# Reading the interface between a nanobody and cytochrome c

The target is a cytochrome c from Chitinophagia: MQKAPFKLLSLFLTAFLFCSIQSNAQNMQKGKKIYETRCLACHQADGGGVPNMNAPLDGASNVVGNDIARLVRVIRNGYNERVALDGFYYSNAMTASPDLKDNELADLLTYIRNSWSNKASAINVAQVQAAKKKK

The starting binder is a 117-residue nanobody: DVQLVESGGGVVQPGGSLRLSCVASGYTSGIRNAGWYRQAPGKEREKVAHIYSSGNIIYADSAKGRFTISRDESKNTVYLQMNSLRPEDTAAYYCRAYDILLNREYWGQGTLVTVSS

Predicted structure:
């Protein structure tokens, strides 16, 4: 009775990990399409932005950090002030996207936070909805 | 196949300078999105500097003011000029390039930098 099927336990753990990976991959694909439509022209395909004009998203502390409400607010409302980021300044206005649905914004944020060199938490709809209640 | 080869590492005294080079081969679009990482023994690999396709440049706080990243697209080469070197800069330095079209990153084998008196 000490010979529990080792393969059954291993298969169960492997299946659990694959489900999590597949869910993030699906959000990444949807988020990428939104990025290409809304963000690409300014933030570039490599998430590197443009010197003095458009802030980078790759490696940016305000992108990979925990202030999700700020990320939601900036994307929905836009931004029309010079921004200081990681010791640099960027002056172009960021166009508002108030028409993005909560699930689309979650997918977009998940893509940005996990593209290029970024490795941050995925964003779900509940987090986006919670951010709306804060302002 | 893309290959990245670093060179220029070595042993140098504190306060000295080294220039690292990273030559890309098999990269038909040229090396435009590339950077430098380092890993000291027992530490996690960390970004040092990166140059993006637009020319935007990012430095780690530890490198800012002392290190300069540059590229020469005609030679498919990215450089890291390291000045005012300190013992804590001792690490293996790795070149990383990102191919936007393939959505793939590539890594070099590393070049060792040792700063000691």
């Amino acid at each position: 009775m000490q010979k529990a099927p080792f393969k059954l336990l291993s298969l169960f753990l492997t299946a659990f990990l694959f489900c999590s990976i597949q869910s993030n991959a699906q959000n990444m694909q949807k988020g990428k399409k939104i990025y290409e439509t809304r963000c690409l022209a300014c933030h570039q395909a490599d998430g590197g932005g443009v010197p003095n004009m458009n802030a980078p998203l790759d490696g940016a502390s305000n992108v990979v950090g925990n202030d999700i409400a700020r990320l939601v607010r900036v994307i929905r409302n836009g931004y029309n002030e010079r921004v200081a980021l990681d010791g640099f300044y960027y002056s172009n206005a960021m166009t508002a996207s108030p028409d993005l649905k909560d699930n689309e914004l979650a997918d977009l944020l998940t893509y940005i936070r996990n593209s290029w060199s970024n490795k941050a938490s995925a964003i779900n709809v509940a987090q986006v909805q919670a951010a709306k209640k804060k302002k | 196949d893309v290959q990245l080869v670093e060179s220029g590492g070595g042993v140098v005294q504190p306060g000295g300078s080294l220039r690292l080079s990273c030559v890309a081969s098999g990269y038909t679009s040229g090396i435009r999105n590339a950077g430098w990482y380092r890993q000291a023994p027992g530490k996690e690999r960390e970004k040092v500097a990166h140059i993006y396709s637009s020319g935007n440049i990012i430095y780690a706080d530890s490198a800012k003011g002392r290190f300069t990243i540059s590229r020469d697209e005609s030679k498919n080469t990215v450089y890291l000029q390291m000045n005012s070197l300190r013992p804590e800069d001792t690490a293996a330095y790795y070149c990383r390039a990102y191919d936007i079209l393939l959505n793939r990153e590539y890594w070099g084998q590393g070049t060792l930098v040792t700063v000691s008196s």

The site consists mostly of target loops, including the stretch from Ala45 to Asp58 and the region around Trp116. The nanobody meets it with all three of its binding loops, CDR1 to CDR3. Numbering is sequential along each chain and follows no antibody scheme.

Every structure and outcome here comes from computational modelling, and none is measured. Each candidate carries substitutions in the binder and is compared with the parent, the best design up to that point.

## Around target Asp46 and Trp116

What happens when Ser29Phe in CDR1 is paired with Ser53Pro in CDR2?

Prediction: the modelled interaction gets far weaker, and no reliable pose emerges. In the parent, Ser29 has no lasting target contact, while Ser53 hydrogen-bonds to target Asp46 through both backbone and side chain. Proline has neither a backbone NH nor a hydroxyl, making it the likelier cause, though it is not tested alone.

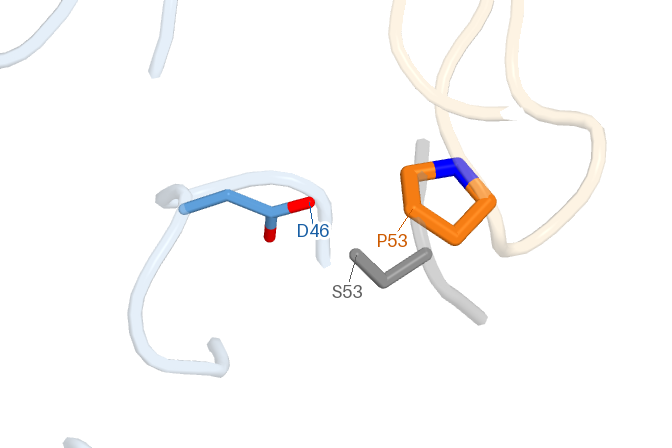
Ser53Pro beside target Asp46, with the old side chain gray, the new one orange and target residues blue. In every panel, a dashed line is a polar contact in that particular model; some don't hold up in repeat predictions, and the text doesn't count them.

How does a candidate with Asn33Thr in CDR1 and Ile58Thr in CDR2 fare?

Prediction: computed binding goes up, and this becomes the parent. Like asparagine, Thr33 lies against target Asp46 and hydrogen-bonds to it. Thr58 only grazes target Pro56, where isoleucine made firmer contact, and binder Asn56 loses its contact with target Val50. These changes do not explain the gain, and neither substitution can take sole credit.

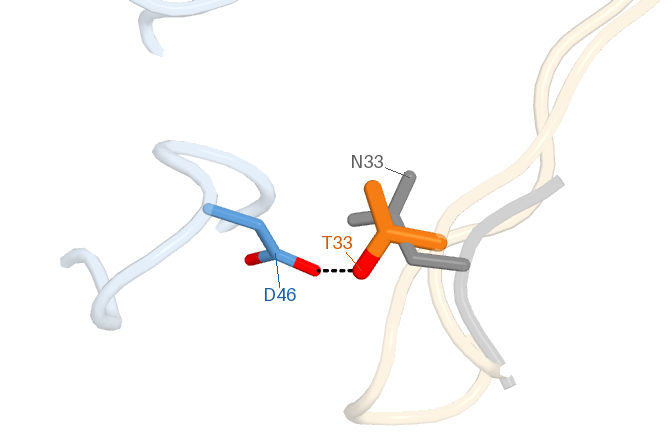
Asn33Thr next to target Asp46.

What does Tyr98Phe do in CDR3?

Prediction: it is tolerated, with no real change, and the parent stays. Both rings rest against target Trp116, which suggests that the aromatic surface supplies the contact and the hydroxyl adds little.

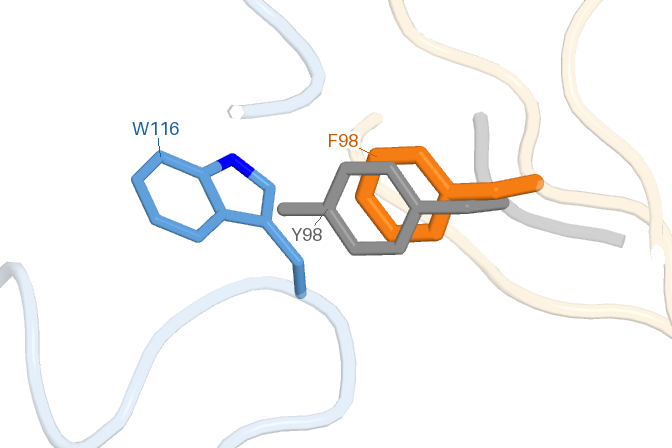
Tyr98Phe next to target Trp116.

And Ser53Lys in CDR2?

Prediction: computed binding stays about level, so the parent is kept. Lysine loses the serine side chain's hydrogen bond to target Asp46 but preserves the backbone one, while binder Asn56 regains target Val50. The hydroxyl seems dispensable, and the new positive charge forms no salt bridge with the nearby aspartate.

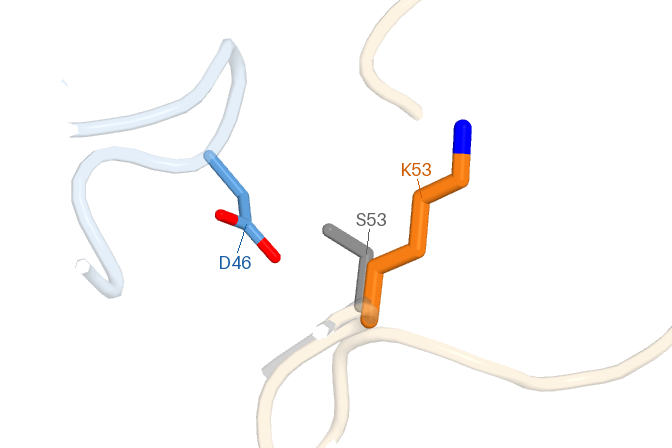
Ser53Lys next to target Asp46.

## CDR2 along the target's glycine-rich loop

What follows from Asn56Arg?

Prediction: it is severely damaging, leaving no dependable pose. The parent's Asn56 hydrogen-bonds to the backbone of target Gly48 and sits against Pro51. A short amide suits such a close approach to a main chain, and arginine is probably too long to reproduce it.

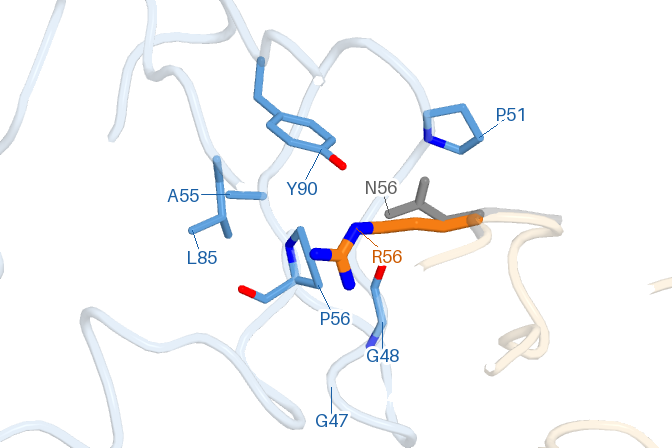
Asn56Arg laid onto the parent's pose, near target Gly48, Pro51, Pro56 and Tyr90.

How do Ser54Ala in CDR2 and Tyr98Asp in CDR3 perform together?

Prediction: the pair is computed to be unfavorable. Ala54 touches target Gln44 and Val50 but cannot make serine's hydrogen bond to the Gly49 backbone. Asp98 gives up the contact with target Trp116. Either loss could matter, and gains elsewhere, including a salt bridge from binder Lys47 to target Asp58, do not compensate.

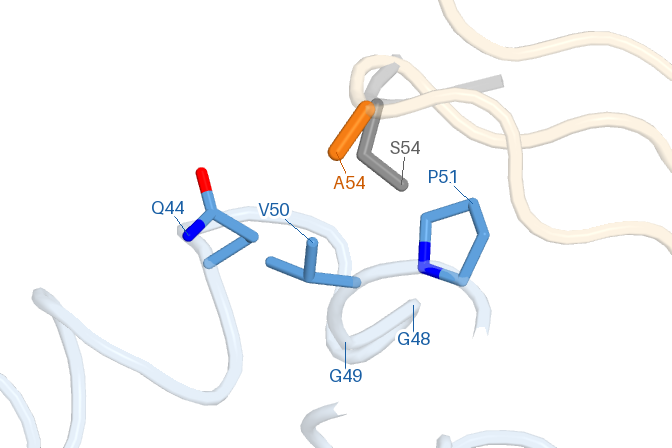
Ser54Ala near target Gln44, Gly49 and Val50.

What if CDR2 receives Tyr52Asn, Ser53Arg, Gly55Trp and Thr58Ile at once?

Prediction: computed binding goes down sharply, and the model finds no trustworthy placement. The parent's Tyr52 lies across target Asp46, Gly48 and Asp58 and hydrogen-bonds to Asp58, a span that asparagine is unlikely to cover. Tryptophan also adds bulk where Gly55 skims target Pro51. With positions 53 and 58 changing too, the cause cannot be isolated.

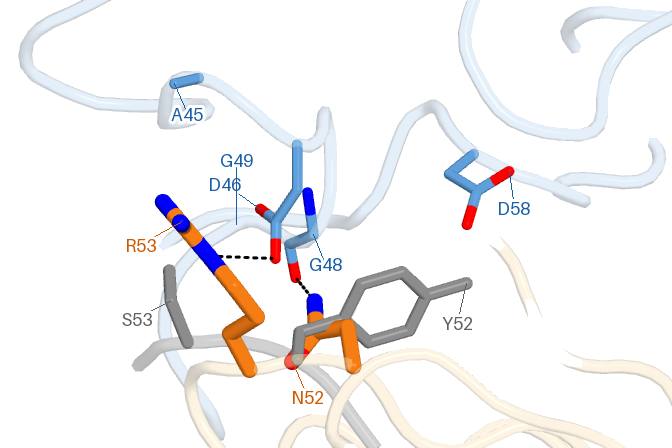
Tyr52Asn and Ser53Arg near target Asp46, Gly48 and Asp58.

What about Tyr52Phe on its own?

Prediction: the modelled interaction gets weaker. The ring still covers target Asp46, Gly48 and Asp58 and now reaches Pro56, but the hydrogen bonds to the side chain and backbone of Asp58 vanish. The same chemical change is neutral at position 98, so a tyrosine's hydroxyl appears to count where it has a polar partner.

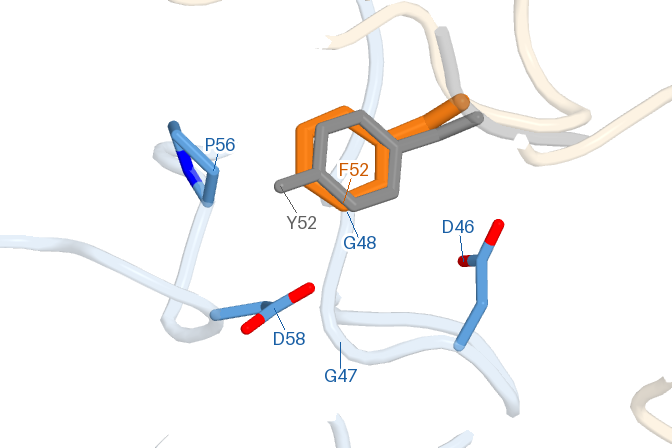
Tyr52Phe among target Asp46, Gly48, Pro56 and Asp58.

## The CDR3 side

Where does Tyr98Arg leave the design?

Prediction: computed binding goes down. Arginine can stack against tryptophan, but here it only brushes target Trp116. Binder Lys47 gains bonds to target Asp58 and Ser117, and binder Thr58 settles against Pro56, without offsetting the loss. Together with the phenylalanine result, this points to a preference for an aromatic ring.

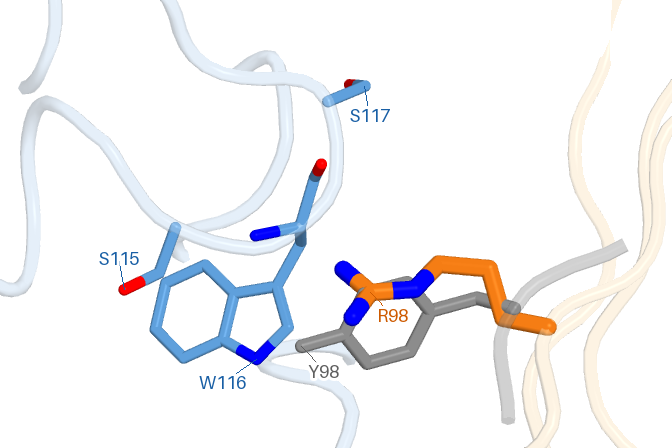
Tyr98Arg near target Ser115, Trp116 and Ser117.

What comes of Asn103Gln?

Prediction: it is advantageous, and this candidate becomes the parent. Asn103 has no persistent partner, whereas Gln103 hydrogen-bonds to Lys32 on a target helix. The extra methylene plausibly brings the same amide group within reach. Binder Asn56 also recovers its contact with target Val50.

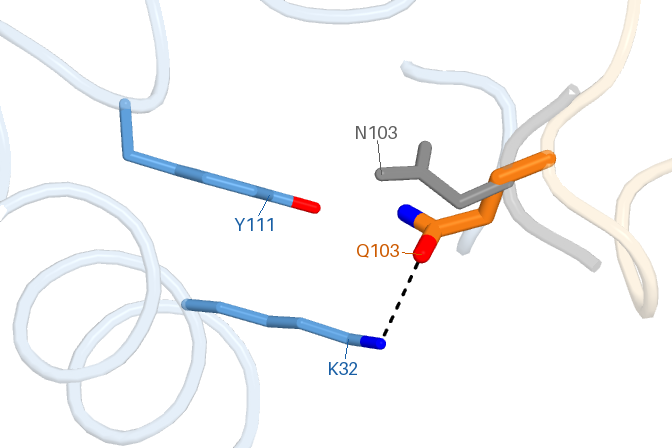
Asn103Gln near target Lys32 and Tyr111.

## CDR2 and its neighbouring loops

How does the binder respond to Tyr52Asn with Ile57Val?

Prediction: the combination is computed to be strongly unfavorable, with no credible pose. Ile57 has only a glancing contact with target Phe88, and valine is a conservative replacement. Suspicion therefore falls on position 52, where the ring and its hydrogen bonding to target Asp58 are removed together.

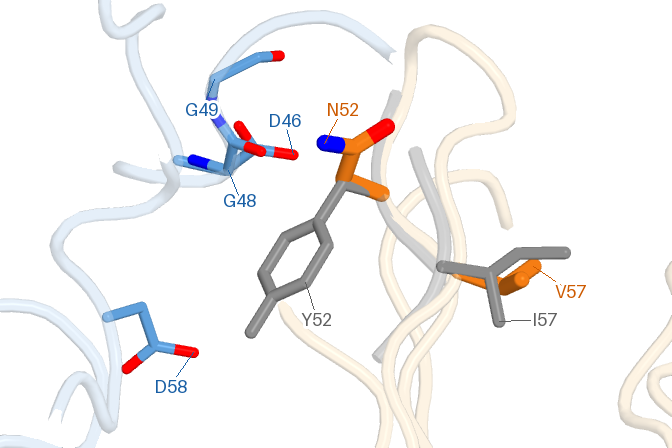
Tyr52Asn, from the Tyr52Asn and Ile57Val candidate laid onto the parent's pose, near target Asp46, Gly48 and Asp58.

What is the effect of Ile57Thr together with Arg96Lys, Tyr98Lys and Ile100Thr?

Prediction: the modelled interaction gets much weaker. Thr57 still skims target Phe88, but positions 96, 98 and 100 all lose steady contact, releasing target Asp46 and Trp116 from CDR3. Binder Gln103 also loses its bond to target Lys32. Binder Lys64 trades a backbone hydrogen bond for a salt bridge with target Asp86, apparently too little to make up for a disengaged loop.

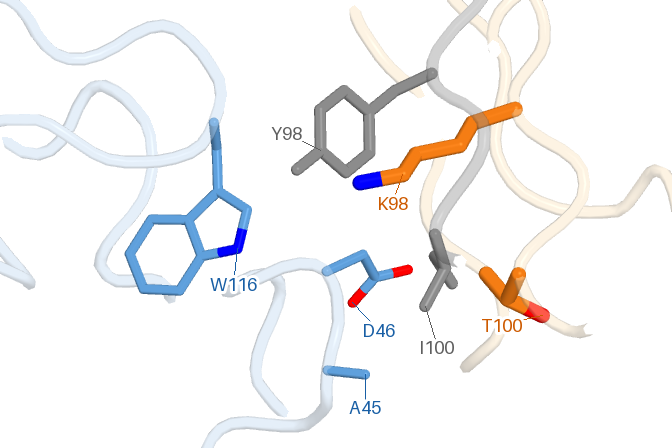
Tyr98Lys and Ile100Thr near target Ala45, Asp46 and Trp116.

What does Ile57Lys do alone?

Prediction: it is tolerated, leaving computed binding much the same and the parent in place. Lysine grazes target Phe88 just as isoleucine does, so this peripheral position seems to ask little of its side chain.

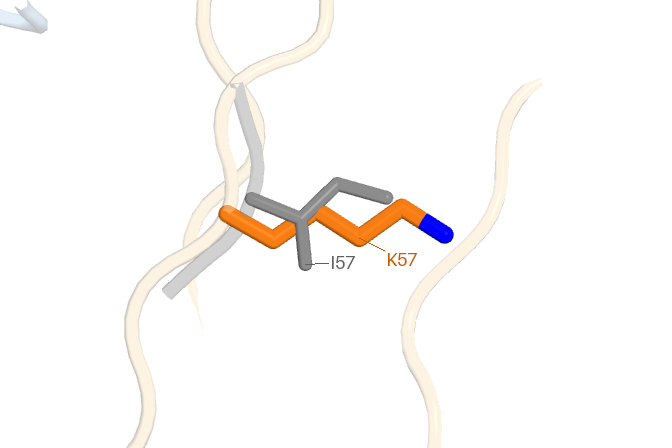
Ile57Lys, with no target residue close enough to be drawn.

And Ile57Lys alongside Ser29Phe, Gly30Leu and Ile100Val?

Prediction: computed binding goes up, and all four substitutions pass into the new parent. Val100 nestles against target Ala45 as well as Asp46, where the parent's isoleucine meets just Asp46. Binder His50 gains a hydrogen bond to target Asp58, and binder Gln103 lies more closely against target Lys32.

Positions 29 and 30 have no steady target contact before or after, so any effect is probably indirect, and Lys57 remains marginal. The credit cannot be divided. Finding Phe29 in an improved design does, however, strengthen the case against the earlier proline.

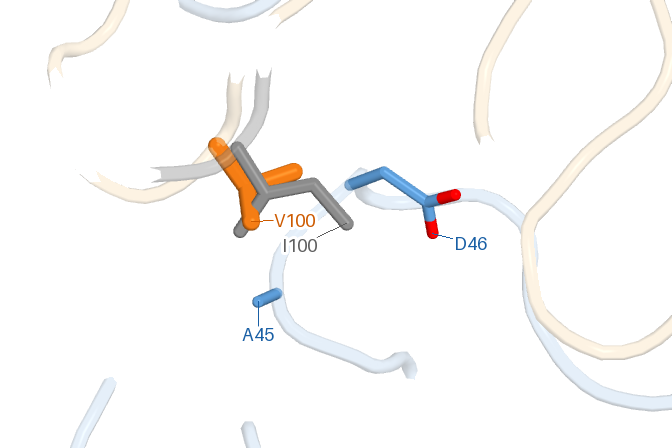
Ile100Val next to target Ala45 and Asp46.

What results from Tyr52Phe, Gly55Phe, Tyr59Phe and Gln103Ile?

Prediction: the set is heavily damaging, and no convincing pose is found. It removes the groups that hydrogen-bond to target Asp58 from position 52 and to target Lys32 from position 103. It also puts a ring where Gly55 skirts target Pro51, while Tyr59 has only slight contact with target Phe88 to lose. Tyr52Phe is unfavorable alone in an earlier parent, but the other substitutions presumably add to this larger drop.

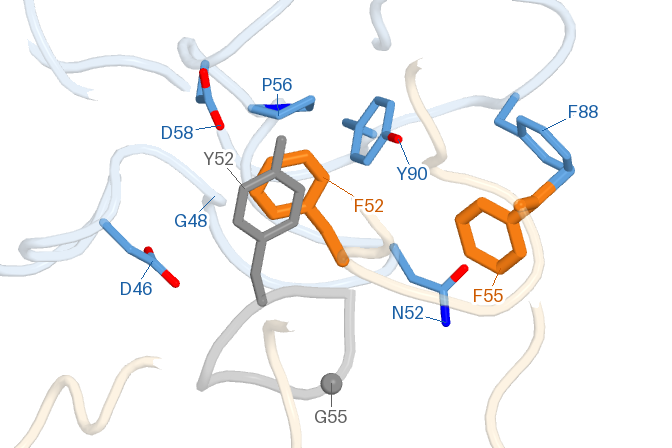
Tyr52Phe and Gly55Phe near target Asp46, Gly48, Pro56, Asp58 and Phe88.

## The interface as a whole

The best design carries Ser29Phe, Gly30Leu, Asn33Thr, Ile57Lys, Ile58Thr, Ile100Val and Asn103Gln. Its predicted binding is far stronger than that of the start, although confidence in the modelled interface is only moderate.

Its sequence is: DVQLVESGGGVVQPGGSLRLSCVASGYTFLIRTAGWYRQAPGKEREKVAHIYSSGNKTYADSAKGRFTISRDESKNTVYLQMNSLRPEDTAAYYCRAYDVLLQREYWGQGTLVTVSS

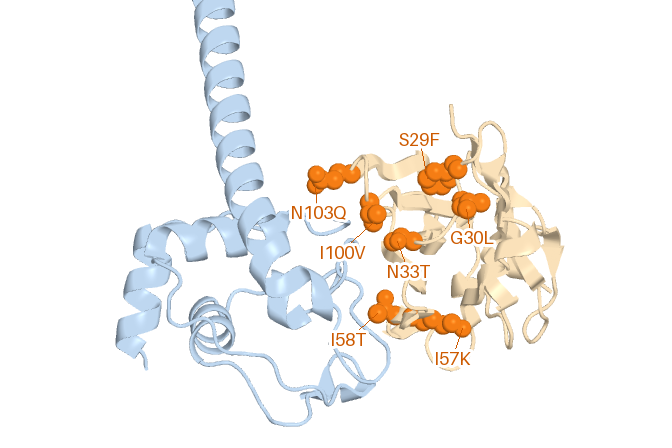
The final complex, with the target pale blue, the binder pale orange and side chains that differ from the start as orange spheres.

The predictions favor a binder that surrounds target Asp46, with a small hydrogen-bonding residue at 33, an available backbone NH at 53 and a branched hydrophobic residue at 100. They favor tyrosine at 52, whose ring covers the loop and whose hydroxyl reaches target Asp58, joined there by binder His50. Short polar side chains, binder Ser54 and Asn56, suit the target backbone at Gly49 and Gly48.

Further out, the models prefer an aromatic ring at 98 against target Trp116 and glutamine at 103 for target Lys32. Binder Arg96 and Lys64 add bonds to the backbones of target Trp116 and Asp86, while position 57 looks permissive.

The predictions argue against losing the hydroxyl or ring at 52, placing arginine at 56, or trading the ring at 98 for a charge. Proline at 53 and bulk at 55 are also best avoided, though both are tested only alongside other substitutions.